# A minibinder against a Lentzea DUF2199 protein

The target is a DUF2199 domain-containing protein from Lentzea, possibly just one domain of it.

Target sequence: MTVQCGCCGAEITSTDRIDFRLNRPEPLIGVPSEQLTAPTGGLLAGPDGDTYLRCLLPVRLTGGVELVFGAWMKISKVDAMYAHAVWDNDSEYANFRVSGTFANLILPWDLLGVPVEAAVLNADELPYYTAHPLLEREWDRDEVLSCIRHPLPVPVRETLGEVWTVERTAGMRCVVEDRTVWFSSPGRWVGLDVYNDRAQRTPSDFLAAVIEGYPSEDHSVEHIGPELRHAFWLSEVIDGNEEQVFHGHVVRPGTMLSVRVVHRFPADRAWAQHVLNSVQYIGES

Starting binder, 64 residues: SHFPDFEDYEEELLSEKDGIKTYKLIPKDPELRDPNEHFFAKKDSKGEVLNVIYQGTKGFKKDD

Here is the predicted structure of the unmutated complex.
Amino acid sequence: MTVQCGCCGAEITSTDRIDFRLNRPEPLIGVPSEQLTAPTGGLLAGPDGDTYLRCLLPVRLTGGVELVFGAWMKISKVDAMYAHAVWDNDSEYANFRVSGTFANLILPWDLLGVPVEAAVLNADELPYYTAHPLLEREWDRDEVLSCIRHPLPVPVRETLGEVWTVERTAGMRCVVEDRTVWFSSPGRWVGLDVYNDRAQRTPSDFLAAVIEGYPSEDHSVEHIGPELRHAFWLSEVIDGNEEQVFHGHVVRPGTMLSVRVVHRFPADRAWAQHVLNSVQYIGES
Amino acid sequence: SHFPDFEDYEEELLSEKDGIKTYKLIPKDPELRDPNEHFFAKKDSKGEVLNVIYQGTKGFKKDD
């Protein structure tokens, strides 16, 4: 069994471990590589002589997920020289411990510049950050993954209109236009609209008003508890290309979430259905 | 320090924000493509590489 990445469509074999390796400490982002010295895979020196060590920040997330950042610590030159000297000596490296300051910006935490410590726990691994309060609790998965600003092939939940949630891929581009929230990646677009019904129509009448003007054939309609769920595909020519547009609606008394998914065919039909199926109402019953 | 050799990759633009473009690096050699491992490059408006980020699911190696 495989899971497809919502960002790129690639198959993924595991979703309970997420590794996120940063290749630069924050102060060295944008510094040309020829101005840097990299004596090991875990050590860097900048043009001003500042030295950095990459260490593992293991974050426990709800749902049994472990998120591990390979993130940089600014350390003294003496400590960097020692780390380099013992790097390939398993017995000495295994006893290595170091203090410094955290050198990456990682949301949602405010870690940049914070005093930190790390220790080698396994001789074939980078040192692990230790003794920080972040490491002592479990964090909400969707809250943390929604803060990641880099493309990741993992799902997160997005909240719309305070009462609707939907699953999307972390790192998709988000643009809000005319109250529509768009998430996009190459070949995939998700448009989300919240409608509120001041006329207080039944869910069926509310839906009918919103979908007026669309072809009426081949729609699916399901009643699931207090919800009316509706979907259909519409083949359209967009910019000279035939595209599949998936239209879905999840309707509650007084409100609905409208979902539009534009995708390249046909492997993405299951993904489009998944987006609609992922919609949850979190308001008062 | 450990940027991949960009000549070995095709680049797929994923996003652009505040003049920073984010690309997915796709190995040109299909045998090197792994669905559980991804490299992303961030470039400024002049095309200079600002950073590279790796995402995976199989853990870290010391010299990765």

The site includes a target strand around Asp19 to Leu22, which pairs with the binder's fourth strand, a loop around Pro151, and a patch near Trp87 that meets the binder's tail. Every structure, gain, loss and neutral result here is a computational estimate, not a measurement. Each step mutates the parent, the best binder so far.

## The strands and the tail

Problem: Suppose K42H and V52I are introduced into the binder. What happens to its binding?

Solution: It is predicted to improve. In the binder's third strand, Lys42 only grazes target His150, whereas His42 packs against target Phe20 and Arg149 and hydrogen-bonds to the Arg149 backbone. The pose shifts: binder position 52 pairs with target Arg21 instead of Asn23, and binder Asp18 and Ile20 reach Arg149. The compact, polar ring may suit this loop, though neither mutation is tested alone. This variant becomes the parent.

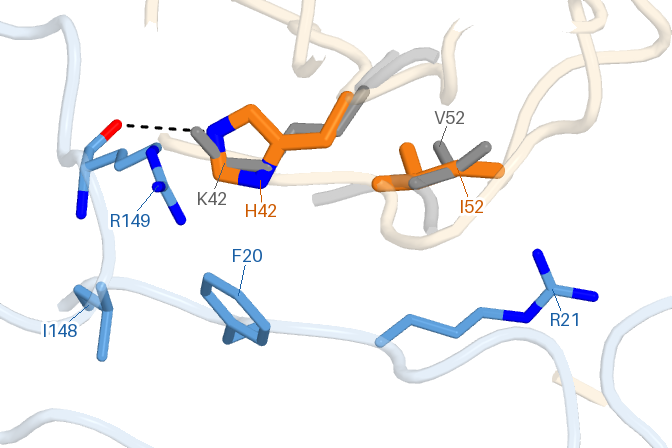
K42H and V52I near target Phe20, Arg21 and Arg149, with the old binder laid onto the new pose, old side chains gray, new ones orange and target residues blue. Dashes in these pictures mark polar contacts in a single prediction; a bond that most other predictions lack is treated as absent in the text.

Problem: Are G59L and K62A favourable changes in the binder's tail?

Solution: No, they are predicted to be highly unfavourable. In the parent, Lys62 lies against target Trp87, Tyr93 and Glu125 and hydrogen-bonds to the backbone of Trp87 and Ala123, which alanine's methyl group cannot do. Gly59 skims target Arg17 and Asp19, and leucine could restrict the tail there. The variant has no reliable pose, so both explanations are tentative.

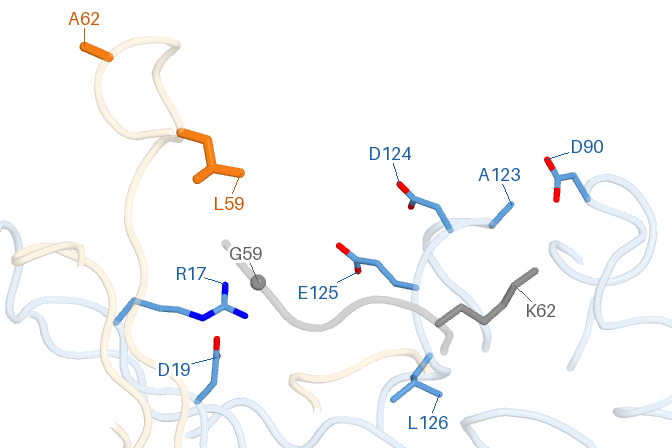
G59L and K62A laid onto the parent's pose, near target Arg17, Asp19 and Ala123 to Leu126.

## The first strand and the flanking loops

Problem: If the K17E, T57D variant is made, does it lose its grip on the target?

Solution: No, its modelled grip tightens. Binder Lys17 brushes target Arg149, a like charge, while Glu17 forms a salt bridge with it. Loop residue Thr57 has no lasting contact, and Asp57 only grazes target Thr15, so the charge reversal is the likelier cause. Both mutations carry forward into the new parent.

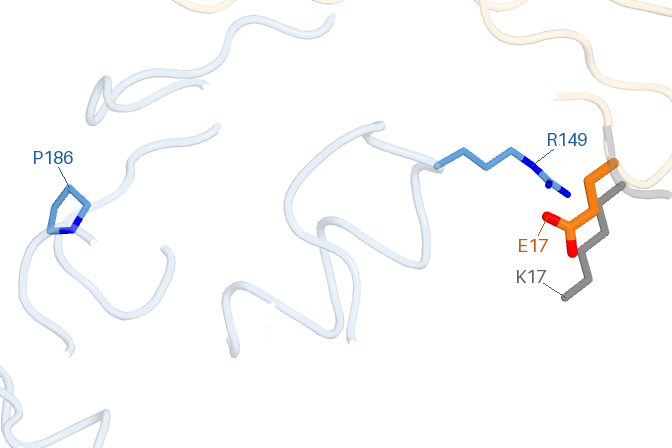
K17E beside target Arg149 and Pro186.

Problem: Does the D44N, K61S variant lose affinity?

Solution: No, predicted affinity is preserved. Binder position 44 goes from no stable contact to brushing target Ile29, and position 61 stays at the fringe of target Asp124 and Leu126. Both seem too peripheral to matter much. The parent stays.

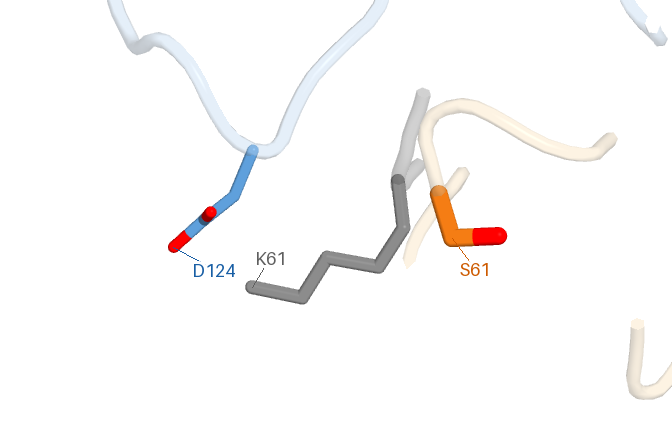
K61S beside target Asp124.

Problem: True or false: E48Q with L50P strengthens binding.

Solution: False; computed binding gets weaker. Binder Glu48 hydrogen-bonds to the backbone of target Gly30, which the uncharged Gln48 merely skims. Pro50 keeps the backbone bond to target Asn23, but proline generally fits strands poorly. Either mutation could be responsible.

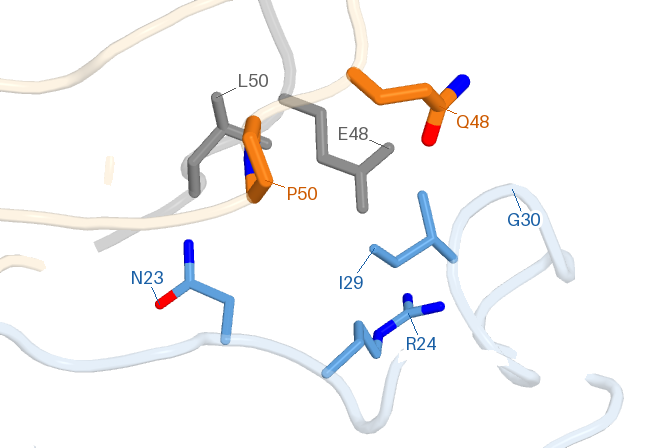
E48Q and L50P near target Asn23, Arg24, Ile29 and Gly30.

Problem: Judge the F40Y, K61L variant: does binding drop?

Solution: No, it is predicted to hold steady. Binder Tyr40 rests on target Pro151 just as Phe40 does, and aromatic rings commonly pack well against proline. Leu61, like the lysine it replaces, hardly engages target Asp124 to Leu126. Neither mutation is kept.

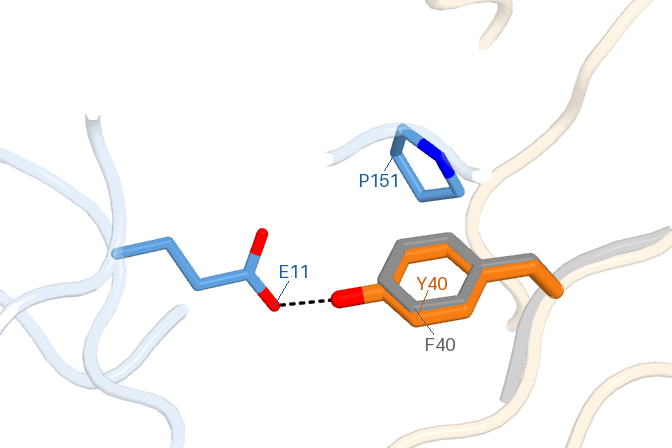
F40Y near target Glu11 and Pro151.

## Along the paired strand

Problem: Suppose N51E and G56N are introduced. What happens to binding?

Solution: It would probably weaken sharply. In the parent, Asn51 packs against target Phe20, and the Gly56 backbone hydrogen-bonds to target Thr15. Glutamate puts a charge beside a hydrophobic ring, and asparagine may crowd the loop after the strand. No dependable pose emerges to tell these possibilities apart.

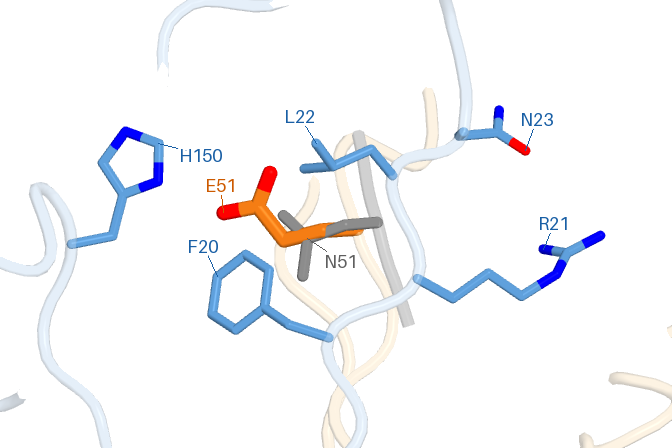
N51E near target Phe20 to Asn23 and His150.

Problem: Is E17D with L50E a favourable change?

Solution: No, the prediction is strongly unfavourable. The shorter binder Asp17 lies against target Pro151 instead of forming a salt bridge with Arg149, and binder Ile20 and His42 also lose interactions with that arginine. Glu50 retains the backbone bond to target Asn23 but replaces a hydrophobic side chain with a charge. Reach at position 17 may matter, although L50E could share the blame.

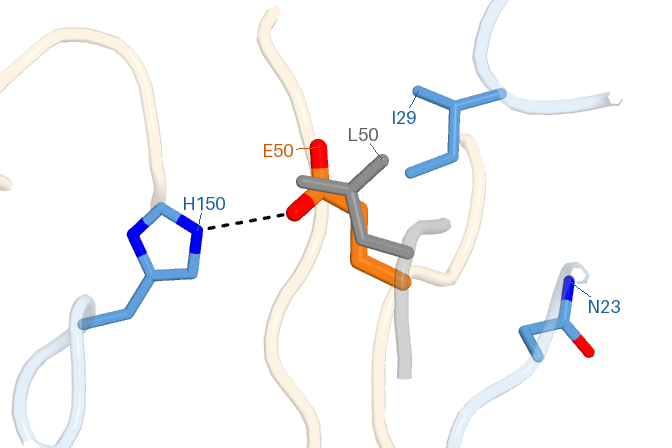
L50E near target Asn23, Ile29 and His150.

## The terminal segments and their neighbours

Problem: If the F3L, V49N variant is made, does its grip loosen?

Solution: No, the predicted grip stays the same. Binder Leu3 packs against target Arg21 as Phe3 does, and position 49 bonds to target Asn23 through its backbone, which asparagine also supplies. Binder Phe60 loses packing against target Leu56, Val68 and Gly70, with no evident net cost. The parent stays.

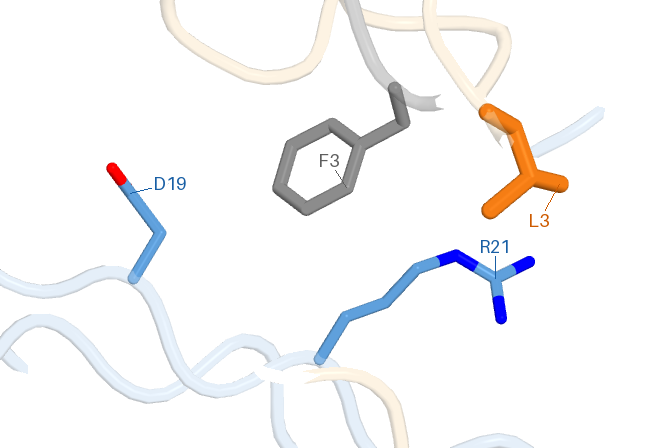
F3L beside target Asp19 and Arg21.

Problem: Does the F3W, K58H variant lose affinity?

Solution: No, modelled affinity is about the same. The larger binder Trp3 covers target Asp19 as well as Arg21, while His58 only brushes Asp19, as Lys58 does. Position 3 appears to accept hydrophobic side chains of several sizes. Neither mutation is kept.

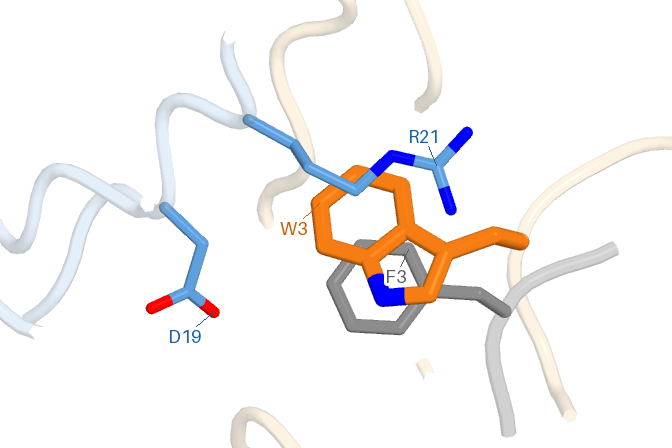
F3W beside target Asp19 and Arg21.

Problem: True or false: Q55L with K62I strengthens binding.

Solution: False; predicted binding weakens. Binder Leu55 still packs against target Thr13 and Ile18 and adds Thr15 and Val154, but cannot make glutamine's hydrogen bond to His150. Ile62 gives up lysine's hold around target Trp87 and just grazes Leu126. The pose shifts, and binder Glu17 and Asp18 trade target Arg149 for Arg173. The added hydrophobic surface apparently fails to repay the lost polar bonds.

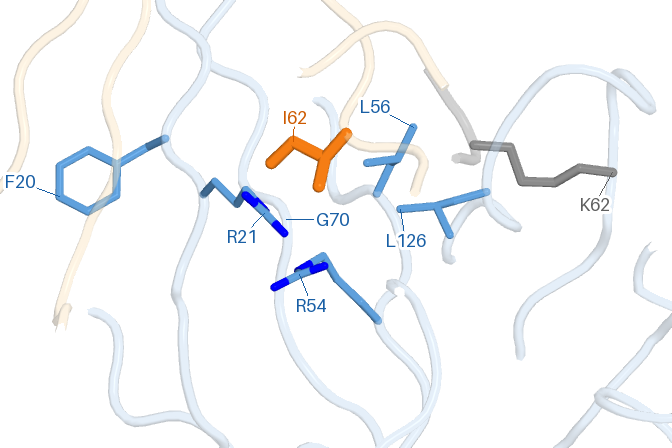
K62I with target Arg21, Arg54, Leu56 and Leu126, the old binder laid onto the new pose.

## The sheet and its edges

Problem: Judge the S15E, I52V variant: does binding drop?

Solution: No, it holds steady in the prediction. Binder Glu15 packs against target Pro186, where serine has no stable contact, and Val52 keeps the backbone pairing with target Arg21. Restoring valine at little apparent cost hints that K42H matters more in the first step, though S15E could mask a loss. The parent stays.

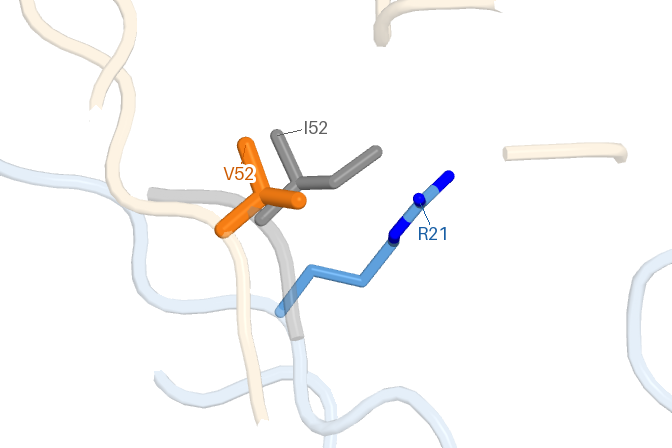
I52V beside target Arg21.

Problem: Suppose F40L and I52N are introduced. What happens to binding?

Solution: It is expected to weaken greatly. Binder Leu40 meets target Leu152 instead of Pro151, and binder Glu17 and His42 lose their hold on target Arg149. Asn52 still pairs with target Arg21, but asparagine favours strands less than isoleucine or valine. Losing the ring, the branched side chain or both may unsettle the sheet.

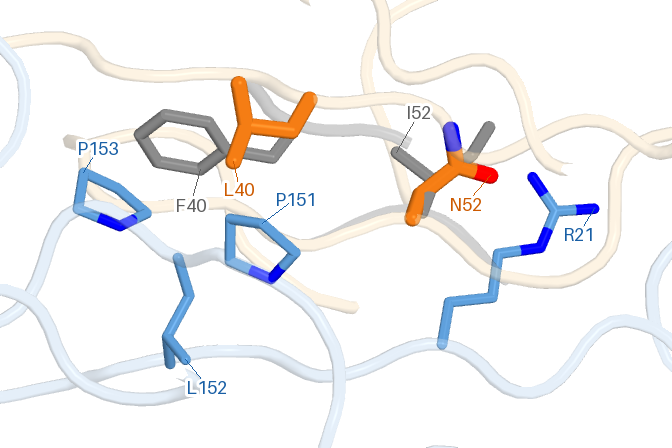
F40L and I52N near target Arg21 and Pro151 to Pro153.

Problem: Are E48W and L50A favourable changes?

Solution: No, they are computed to be very unfavourable. Binder Trp48 loses glutamate's hydrogen bond to target Gly30 and only skims Ile29. Ala50 still reaches target Asn23 through its backbone, but binder Val49 loses its bond there, and His42 loses its bond to target Arg149. Leucine's bulk may help seat the strand, though its role is not isolated.

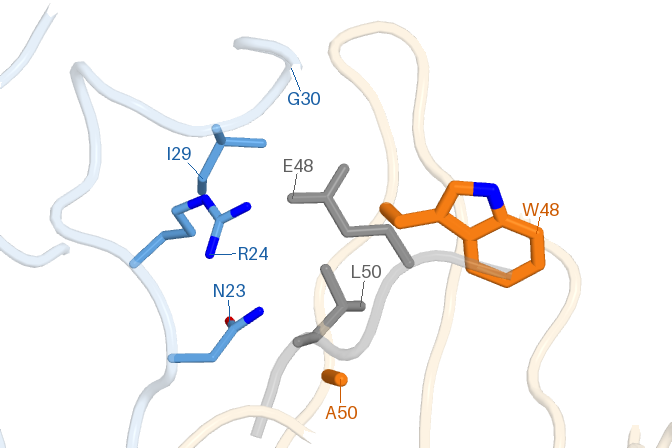
E48W and L50A near target Asn23, Arg24, Ile29 and Gly30.

## What the target wants

The best design comes from the third step and carries K17E, K42H, V52I and T57D. It is predicted to bind far better than the starting binder, with a confidently modelled interface.

Final binder: SHFPDFEDYEEELLSEEDGIKTYKLIPKDPELRDPNEHFFAHKDSKGEVLNIIYQGDKGFKKDD

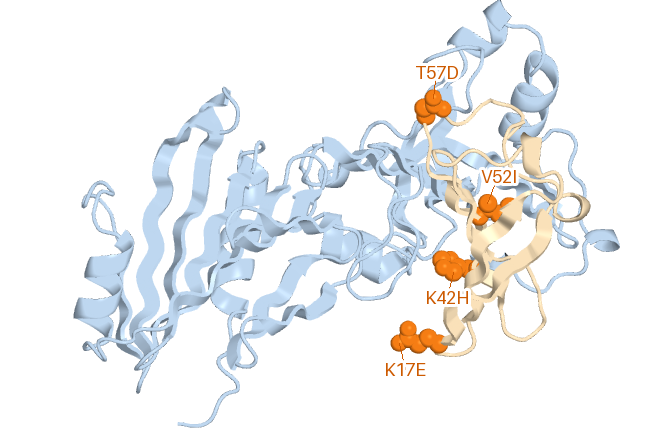
The final complex, with the target pale blue, the binder pale orange and side chains that differ from the start as orange spheres.

The predictions favor a binder strand paired along target Asp19 to Asn23, with Leu50, Asn51 and isoleucine or valine at 52. They favor surrounding target Arg149 with binder Glu17, Asp18, Ile20 and His42, and placing an aromatic ring at binder position 40 against target Pro151. Binder Glu48, Gln55 and Lys62 supply hydrogen bonds worth keeping, while Phe60 packs around target Leu56 and Val68. Binder positions 3, 15, 44, 49, 58 and 61 tolerate the substitutions tried.

Because mutations come in pairs, the cautions are inferences. In the binder, avoid lysine or the shorter aspartate at 17, proline, glutamate or alanine at 50, a charge at 51, asparagine at 52, hydrophobic replacements for Lys62, and added bulk at Gly56 or Gly59.